Mutating a nanobody against arsenate reductase

The target was arsenate reductase from Alteromonadales.

Target sequence: MTTLYGIKNCDTIKKARKWLEQHNIPFTFHDYRTDGLDTAWLAERIDELGIEALVNKRGTTYRQLGEAQKVAIENQNKQETLELLIAMPAMIKRPLLRYQDKSYLGFKADQYASLFNAN

Starting nanobody, numbered sequentially along the chain: QVQLQESGGGLVQPGGSLRLSCAASGLTVSLHLIGWFRQAPGKEREFVAMINGFRGTTDYADSVKGRFTISRDNGKNTVYLQMDSLKPEDTAVYYCAAGPADTDGYRLLKEYHSWGQGTQVTVSS

Computed backbone of the complex, before any changes:
């Protein structure tokens, strides 16, 4: 099962979806905003990938956090980071690809080609 | 796992008041976008009011401005809609909805991933 996670109107999501479609890779897209975001699922992604890898600090949403919230993320407070990411999924790095029980962050065409054996 | 429970609806005369409550579990109202929507018979669900817990902002549909007030109680994880000066055209099922706080599209139904079952408000003589 192949699932692509992100936010529908993001450029990198559009690129990843186009790549998968062009290479005839069947997949499901999960939009964090409209399809919701399961706390247990995200907790597993934090355990797998780590907070530093998963959190997008470059966007407007992160810049608008209060100081205590930024400190919680920097100190790797799992519970508070979970609550923040669920409420504001723009802070989750995207796309997130789930393929063969593993997660991959970001879209790189050469990485996807290697994962799916597409040249 | 997100659950929203509306209460406080009922029958009221024109000019009367009601206070709707939306009790939330599985999310923190102080971090989320919470909206109130309503649907009259034969009509589409329409935006009434929102409170964005993270941004600390509120907004209202033009038809209810000055009459309705949205508020929250973080200790009870509950959002309220105080409805004053009620009119027959306010008759509808009122729905509480929740979505992510990092959006400007709070008037759009698609921005909300969780919905309550609704509470009936009837304004009639």
């Amino acid at each position: 099962m192949t699932t692509l996670y992100g936010i529908k109107n993001c450029d990198t999501i559009k690129k990843a979806r186009k790549w998968l479609e062009q290479h005839n890779i069947p997949f499901t897209f999960h939009d964090y905003r409209t399809d919701g975001l399961d706390t247990a699922w995200l907790a597993e992604r934090i355990d797998e990938l780590g907070i530093e890898a998963l959190v997008n600090k470059r966007g407007t949403t992160y810049r608008q956090l209060g100081e205590a919230q930024k400190v919680a993320i920097e100190n790797q407070n799992k519970q508070e980071t979970l609550e923040l990411l669920i409420a504001m999924p723009a802070m989750i790095k995207r796309p997130l690809l789930r393929y063969q029980d593993k997660s991959y962050l970001g879209f790189k065409a050469d990485q996807y080609a290697s994962l799916f054996n597409a040249n | 796992q997100v659950q929203l429970q509306e209460s406080g609806g009922g029958l009221v005369q024109p000019g009367g008041s009601l206070r709707l409550s939306c009790a939330a579990s599985g999310l923190t109202v102080s971090l989320h976008l919470i909206g109130w929507f309503r649907q009259a018979p034969g009509k589409e669900r329409e935006f009434v009011a929102m409170i964005n817990g993270f941004r600390g902002t509120t907004d209202y549909a033009d038809s209810v401005k000055g009459r309705f007030t949205i508020s929250r109680d973080n200790g009870k994880n509950t959002v309220y809609l105080q409805m004053d000066s009620l009119k027959p055209e306010d008759t509808a099922v009122y729905y509480c909805a929740a979505g992510p706080a990092d959006t400007d599209g709070y008037r759009l139904l698609k921005e909300y991933h969780s919905w309550g079952q609704g509470t009936q408000v009837t304004v009639s003589s």

All structures and binding changes described here were predicted by computation, not observed in experiments.

Upon R55→P, in the binder's CDR2, the complex was predicted to form far less readily. R55 had only grazed the target's Q64, yet the variant could not be placed reliably on the target. So small a contact hardly explains the loss, and proline may instead have distorted the loop beside the binder's F54. The starting design remained the running best.

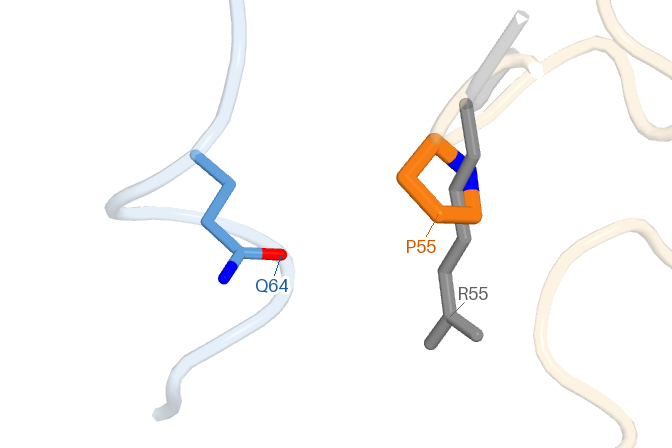
R55→P near the target's Q64, with the old side chain gray, the new one orange and target residues blue. Throughout, dashed lines are the polar contacts of just the one model drawn; the description keeps to bonds found in a majority of the models.

Predicted affinity for the F54→L variant, also in CDR2, went down sharply. The phenylalanine had rested against the target's Q64, L65 and M88, whereas leucine gave no dependable binding pose. Both are hydrophobic, so the patch probably needed the size or flat face of the ring. F54 was retained.

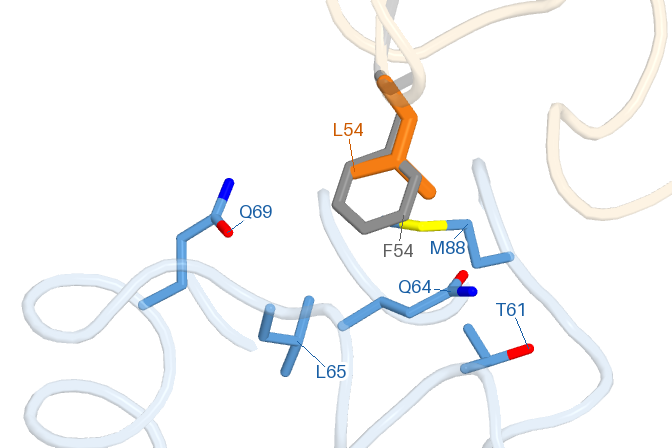
F54→L laid onto the earlier design's pose, with the target's Q64, L65 and M88.

As a result of A101→S, in CDR3, computed affinity increased. The alanine's backbone had formed a hydrogen bond with the backbone of the target's A87. Serine kept that bond and added another from its hydroxyl to the same residue's backbone, a likely source of the gain at little cost in bulk. This variant became the running best, and the next steps were built on it.

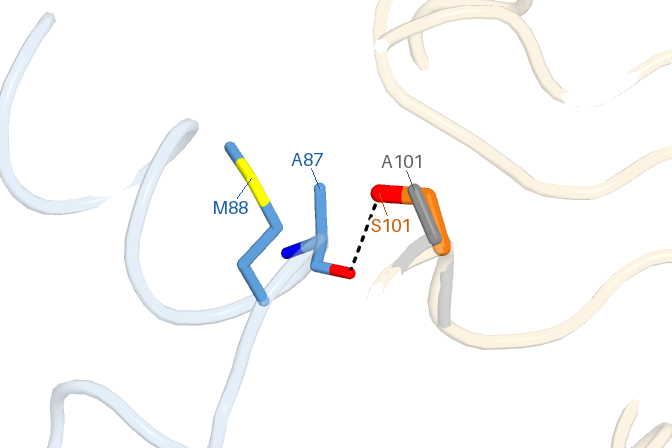
A101→S beside the target's A87 and M88.

The S101→K variant lost much of its predicted affinity. Where serine had made two hydrogen bonds to the target's A87, lysine left the binding arrangement unresolved. A position so close to the target's backbone probably had no room for a long, charged side chain, and serine stayed.

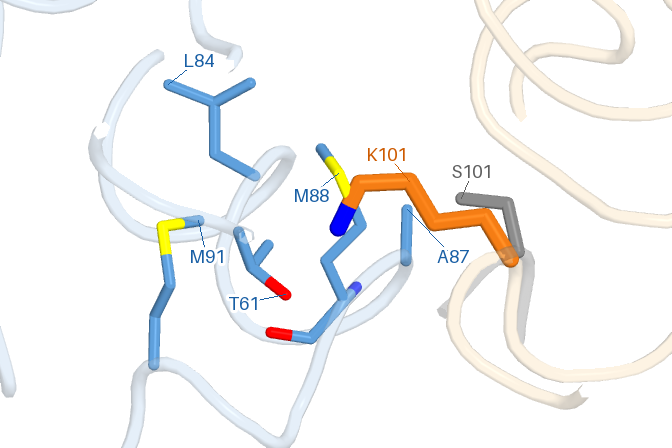
S101→K laid onto the earlier design's pose, with the target's L84, A87 and M88.

Upon D102→E, in CDR3, the modelled complex formed less readily. The aspartate had held the target's R33 through a salt bridge and a backbone hydrogen bond, while also touching M88 and hydrogen bonding to the backbone of A90. Glutamate kept the A90 bond and lay against M88, P89 and A90, but lost both links to R33. The charge was unchanged, so the extra methylene probably carried it out of position. D102 was kept.

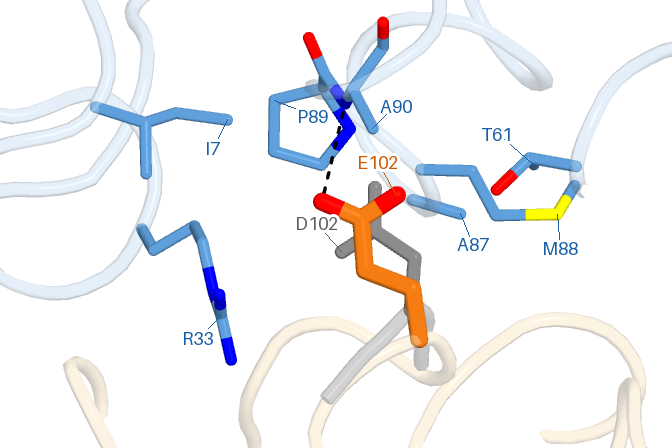
D102→E among the target's R33, M88, P89 and A90.

Predicted affinity for the F54→V variant fell steeply. Of the ring's three partners on the target, valine reached only M88, giving up Q64 and L65, and the binder's H113 also lost contact with the target's G36. As with leucine, a smaller aliphatic side chain seemed unable to cover this surface, and the mutation was dropped.

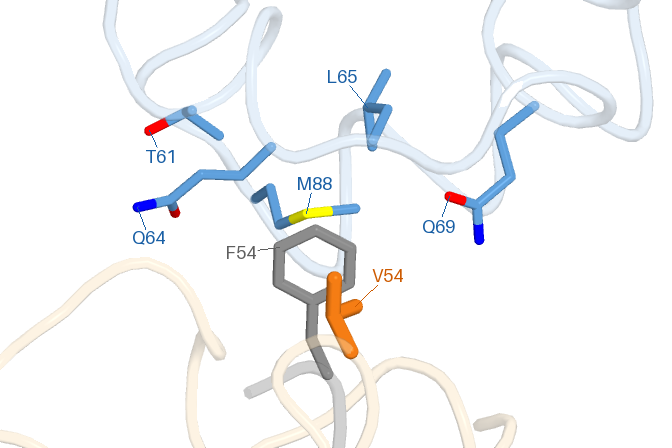
F54→V with the target's Q64, L65 and M88.

As a result of S101→R, expected affinity decreased greatly. No trustworthy pose emerged to replace the one in which serine bonded to the target's A87. Arginine is long and positively charged like lysine, which strengthened the inference that this site was cramped. The running best was unchanged.

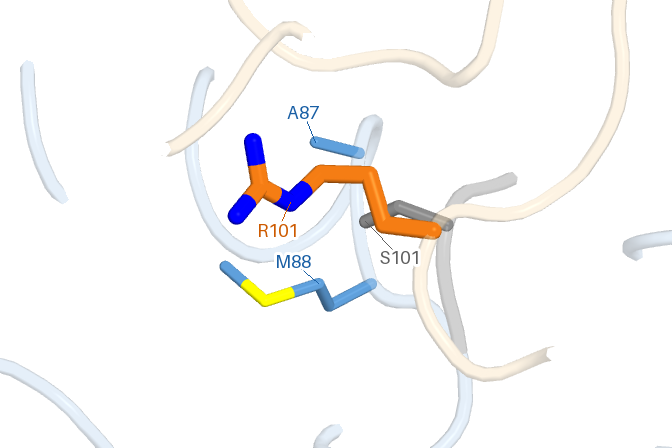
S101→R beside the target's A87 and M88.

The P100→N variant, altered in CDR3, lost predicted affinity and was set aside. Asparagine kept proline's contacts with the target's R33 and P89 and added hydrogen bonds to the backbone of I86 and A87, while the binder's H113 came away from the target's G36. These contacts do not readily explain the decline. One possibility is that the new bonds did not repay the cost of stripping water from a polar amide.

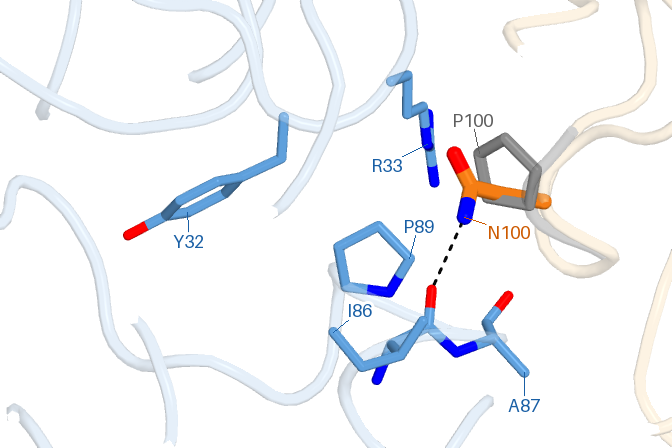
P100→N with the target's R33, I86, A87 and P89.

Upon D102→Y, the complex was predicted to form much less readily. The aspartate's ties to the target's R33, M88 and A90 gave way to an uncertain pose. Tyrosine is bulky and neutral, so it could not supply the salt bridge and may also have crowded the site. Aspartate stayed in place.

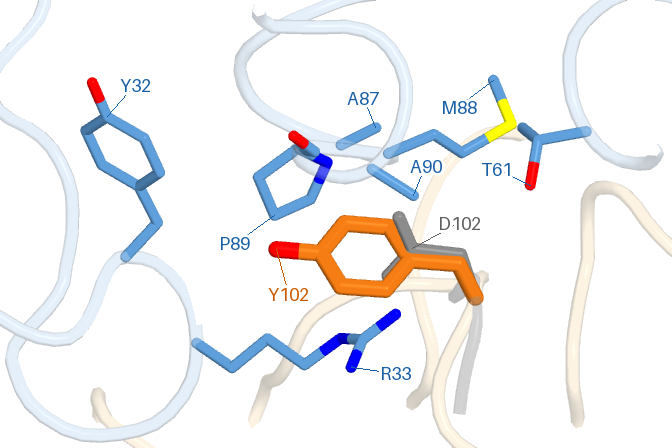
D102→Y laid onto the earlier design's pose, with the target's R33, M88 and A90.

Predicted affinity for the P100→F variant stayed about the same. Like proline, phenylalanine sat against the target's R33 and P89. Elsewhere, the binder's F54 gained a contact with the target's T61, and H113 again lost G36, which suggested that this loss alone had not caused the decline with asparagine. Position 100 appeared to accept nonpolar side chains of quite different sizes, but with no clear gain, proline was retained.

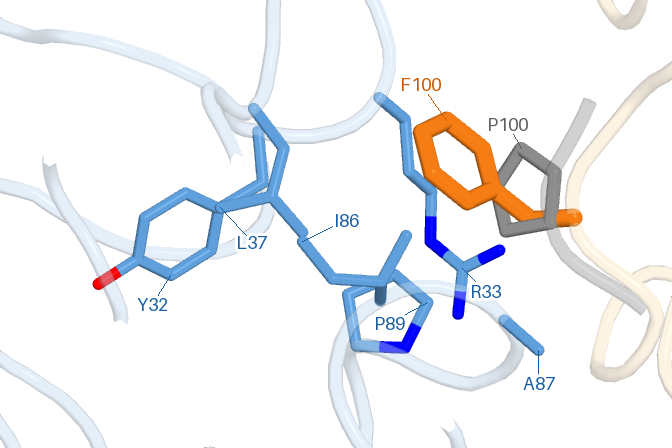
P100→F with the target's R33, I86, A87 and P89.

As a result of S101→T, computed affinity dropped sharply, and serine was kept. Threonine preserved both hydrogen bonds to the target's A87, but the surrounding contacts shifted. The binder's L31 traded the target's L84 for I86, its H32 lost A87, and its F54 left Q64 and picked up L84 and A87. The added methyl group may have pushed the binder into a poorer fit, consistent with the tight space suggested by lysine and arginine.

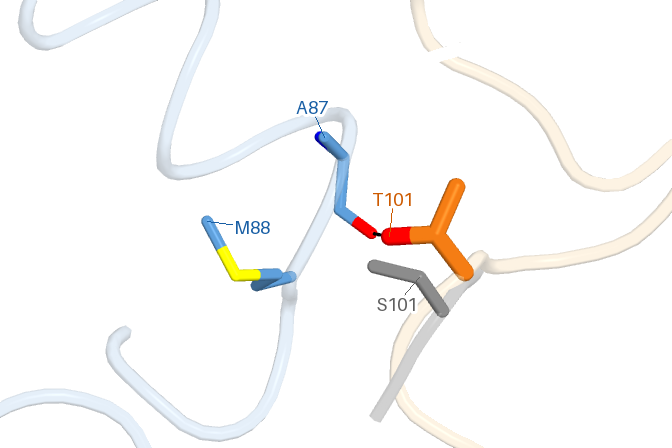
S101→T beside the target's A87 and M88.

The D102→S variant lost a great deal of predicted affinity and was discarded. With the carboxylate that had paired with the target's R33 removed, the binder had no well-defined placement. Serine is small, so crowding could not account for every loss at this position, and the missing charge was a likelier cause.

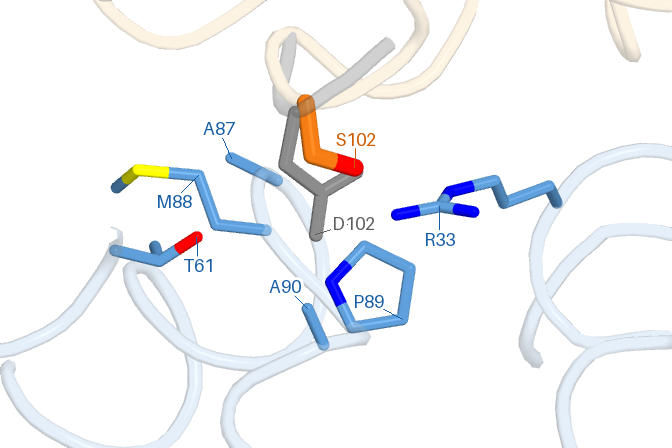
D102→S laid onto the earlier design's pose, with the target's R33, M88 and A90.

Upon L31→Y, in CDR1, the modelled complex formed less readily. Tyrosine maintained leucine's contacts with the target's E83 and L84 and added a hydrogen bond to E80, while the binder's T28 gained one to E83. The contacts leave this result unexplained, although hydrogen bonds near solvent often add little because water makes them equally well. Leucine remained.

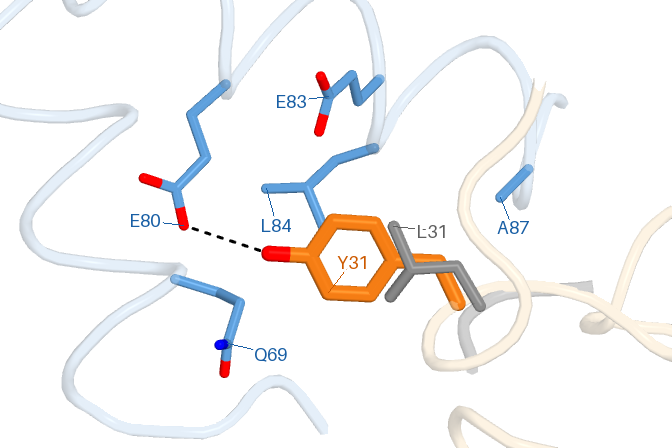
L31→Y with the target's E80, E83 and L84.

Predicted affinity for the D102→N variant went down markedly. Asparagine has nearly the shape of aspartate and can still form hydrogen bonds, yet it gave no credible pose. Together with the glutamate result, this implied that the target's R33 required a negative charge at just the right reach. The running best still carried only A101→S.

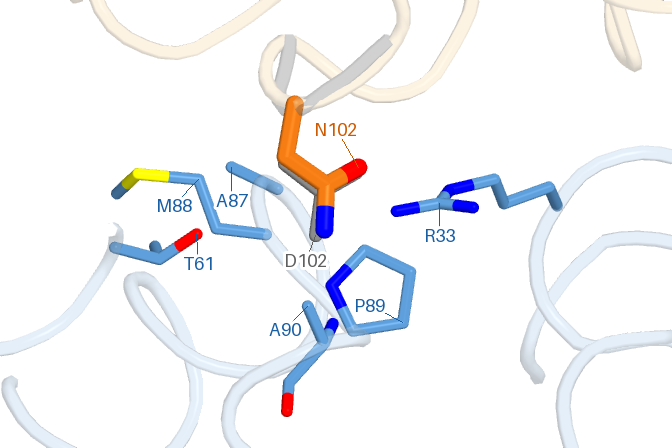
D102→N laid onto the earlier design's pose, with the target's R33, M88 and A90.

As a result of H32→F, in CDR1, computed affinity increased greatly. Histidine had touched only the target's A87, whereas phenylalanine lay across E83, I86 and A87. The binder's T28 also formed backbone and side-chain hydrogen bonds to E83, and F54 gained contact with the target's T61. The more hydrophobic ring probably suited the nonpolar face of this helix and helped seat the loop. This variant became the running best.

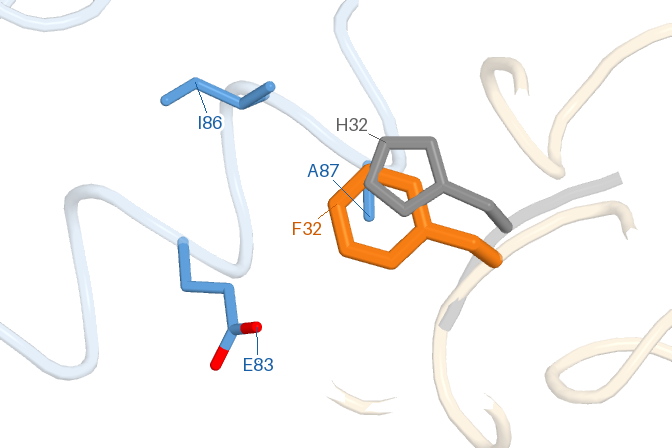
H32→F against the target's E83, I86 and A87.

The best design overall carried H32→F/A101→S. It had a confidently modelled interface and was predicted to bind far better than the starting nanobody.

Final sequence: QVQLQESGGGLVQPGGSLRLSCAASGLTVSLFLIGWFRQAPGKEREFVAMINGFRGTTDYADSVKGRFTISRDNGKNTVYLQMDSLKPEDTAVYYCAAGPSDTDGYRLLKEYHSWGQGTQVTVSS

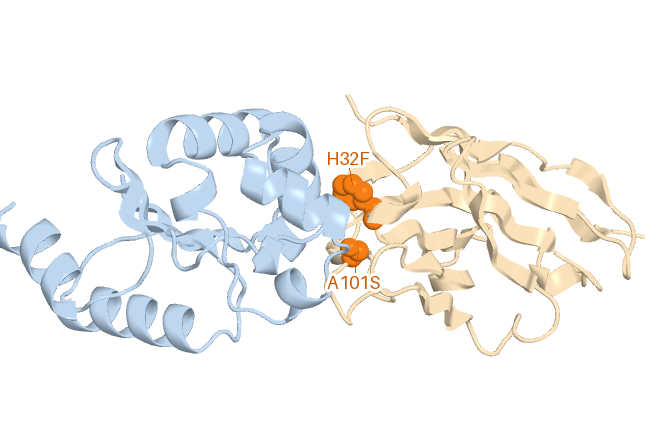
The whole final complex, with the target pale blue, the binder pale orange and the mutated side chains as orange spheres.

The predictions favored a binder that covered the target's surface from E83 to A90 and paired a charge with R33. In CDR1, that meant phenylalanine at 32 against the target's I86 and A87, and leucine at 31 against E83 and L84, supported by hydrogen bonds from the binder's T28 to E83. In CDR2, it meant phenylalanine at 54 spanning the target's T61, Q64, L65 and M88. In CDR3, the preferred residues were proline or phenylalanine at 100, a small serine at 101 bonding to the target's A87 backbone, and aspartate at 102 facing R33. The binder's K110 and H113 added contacts around the target's T34, but neither was varied.

The predictions disfavored smaller aliphatic residues at 54, proline at 55, side chains larger than serine at 101, and neutral or longer replacements for D102. They also weighed against tyrosine at 31 and asparagine at 100, where extra hydrogen bonds came with weaker expected binding.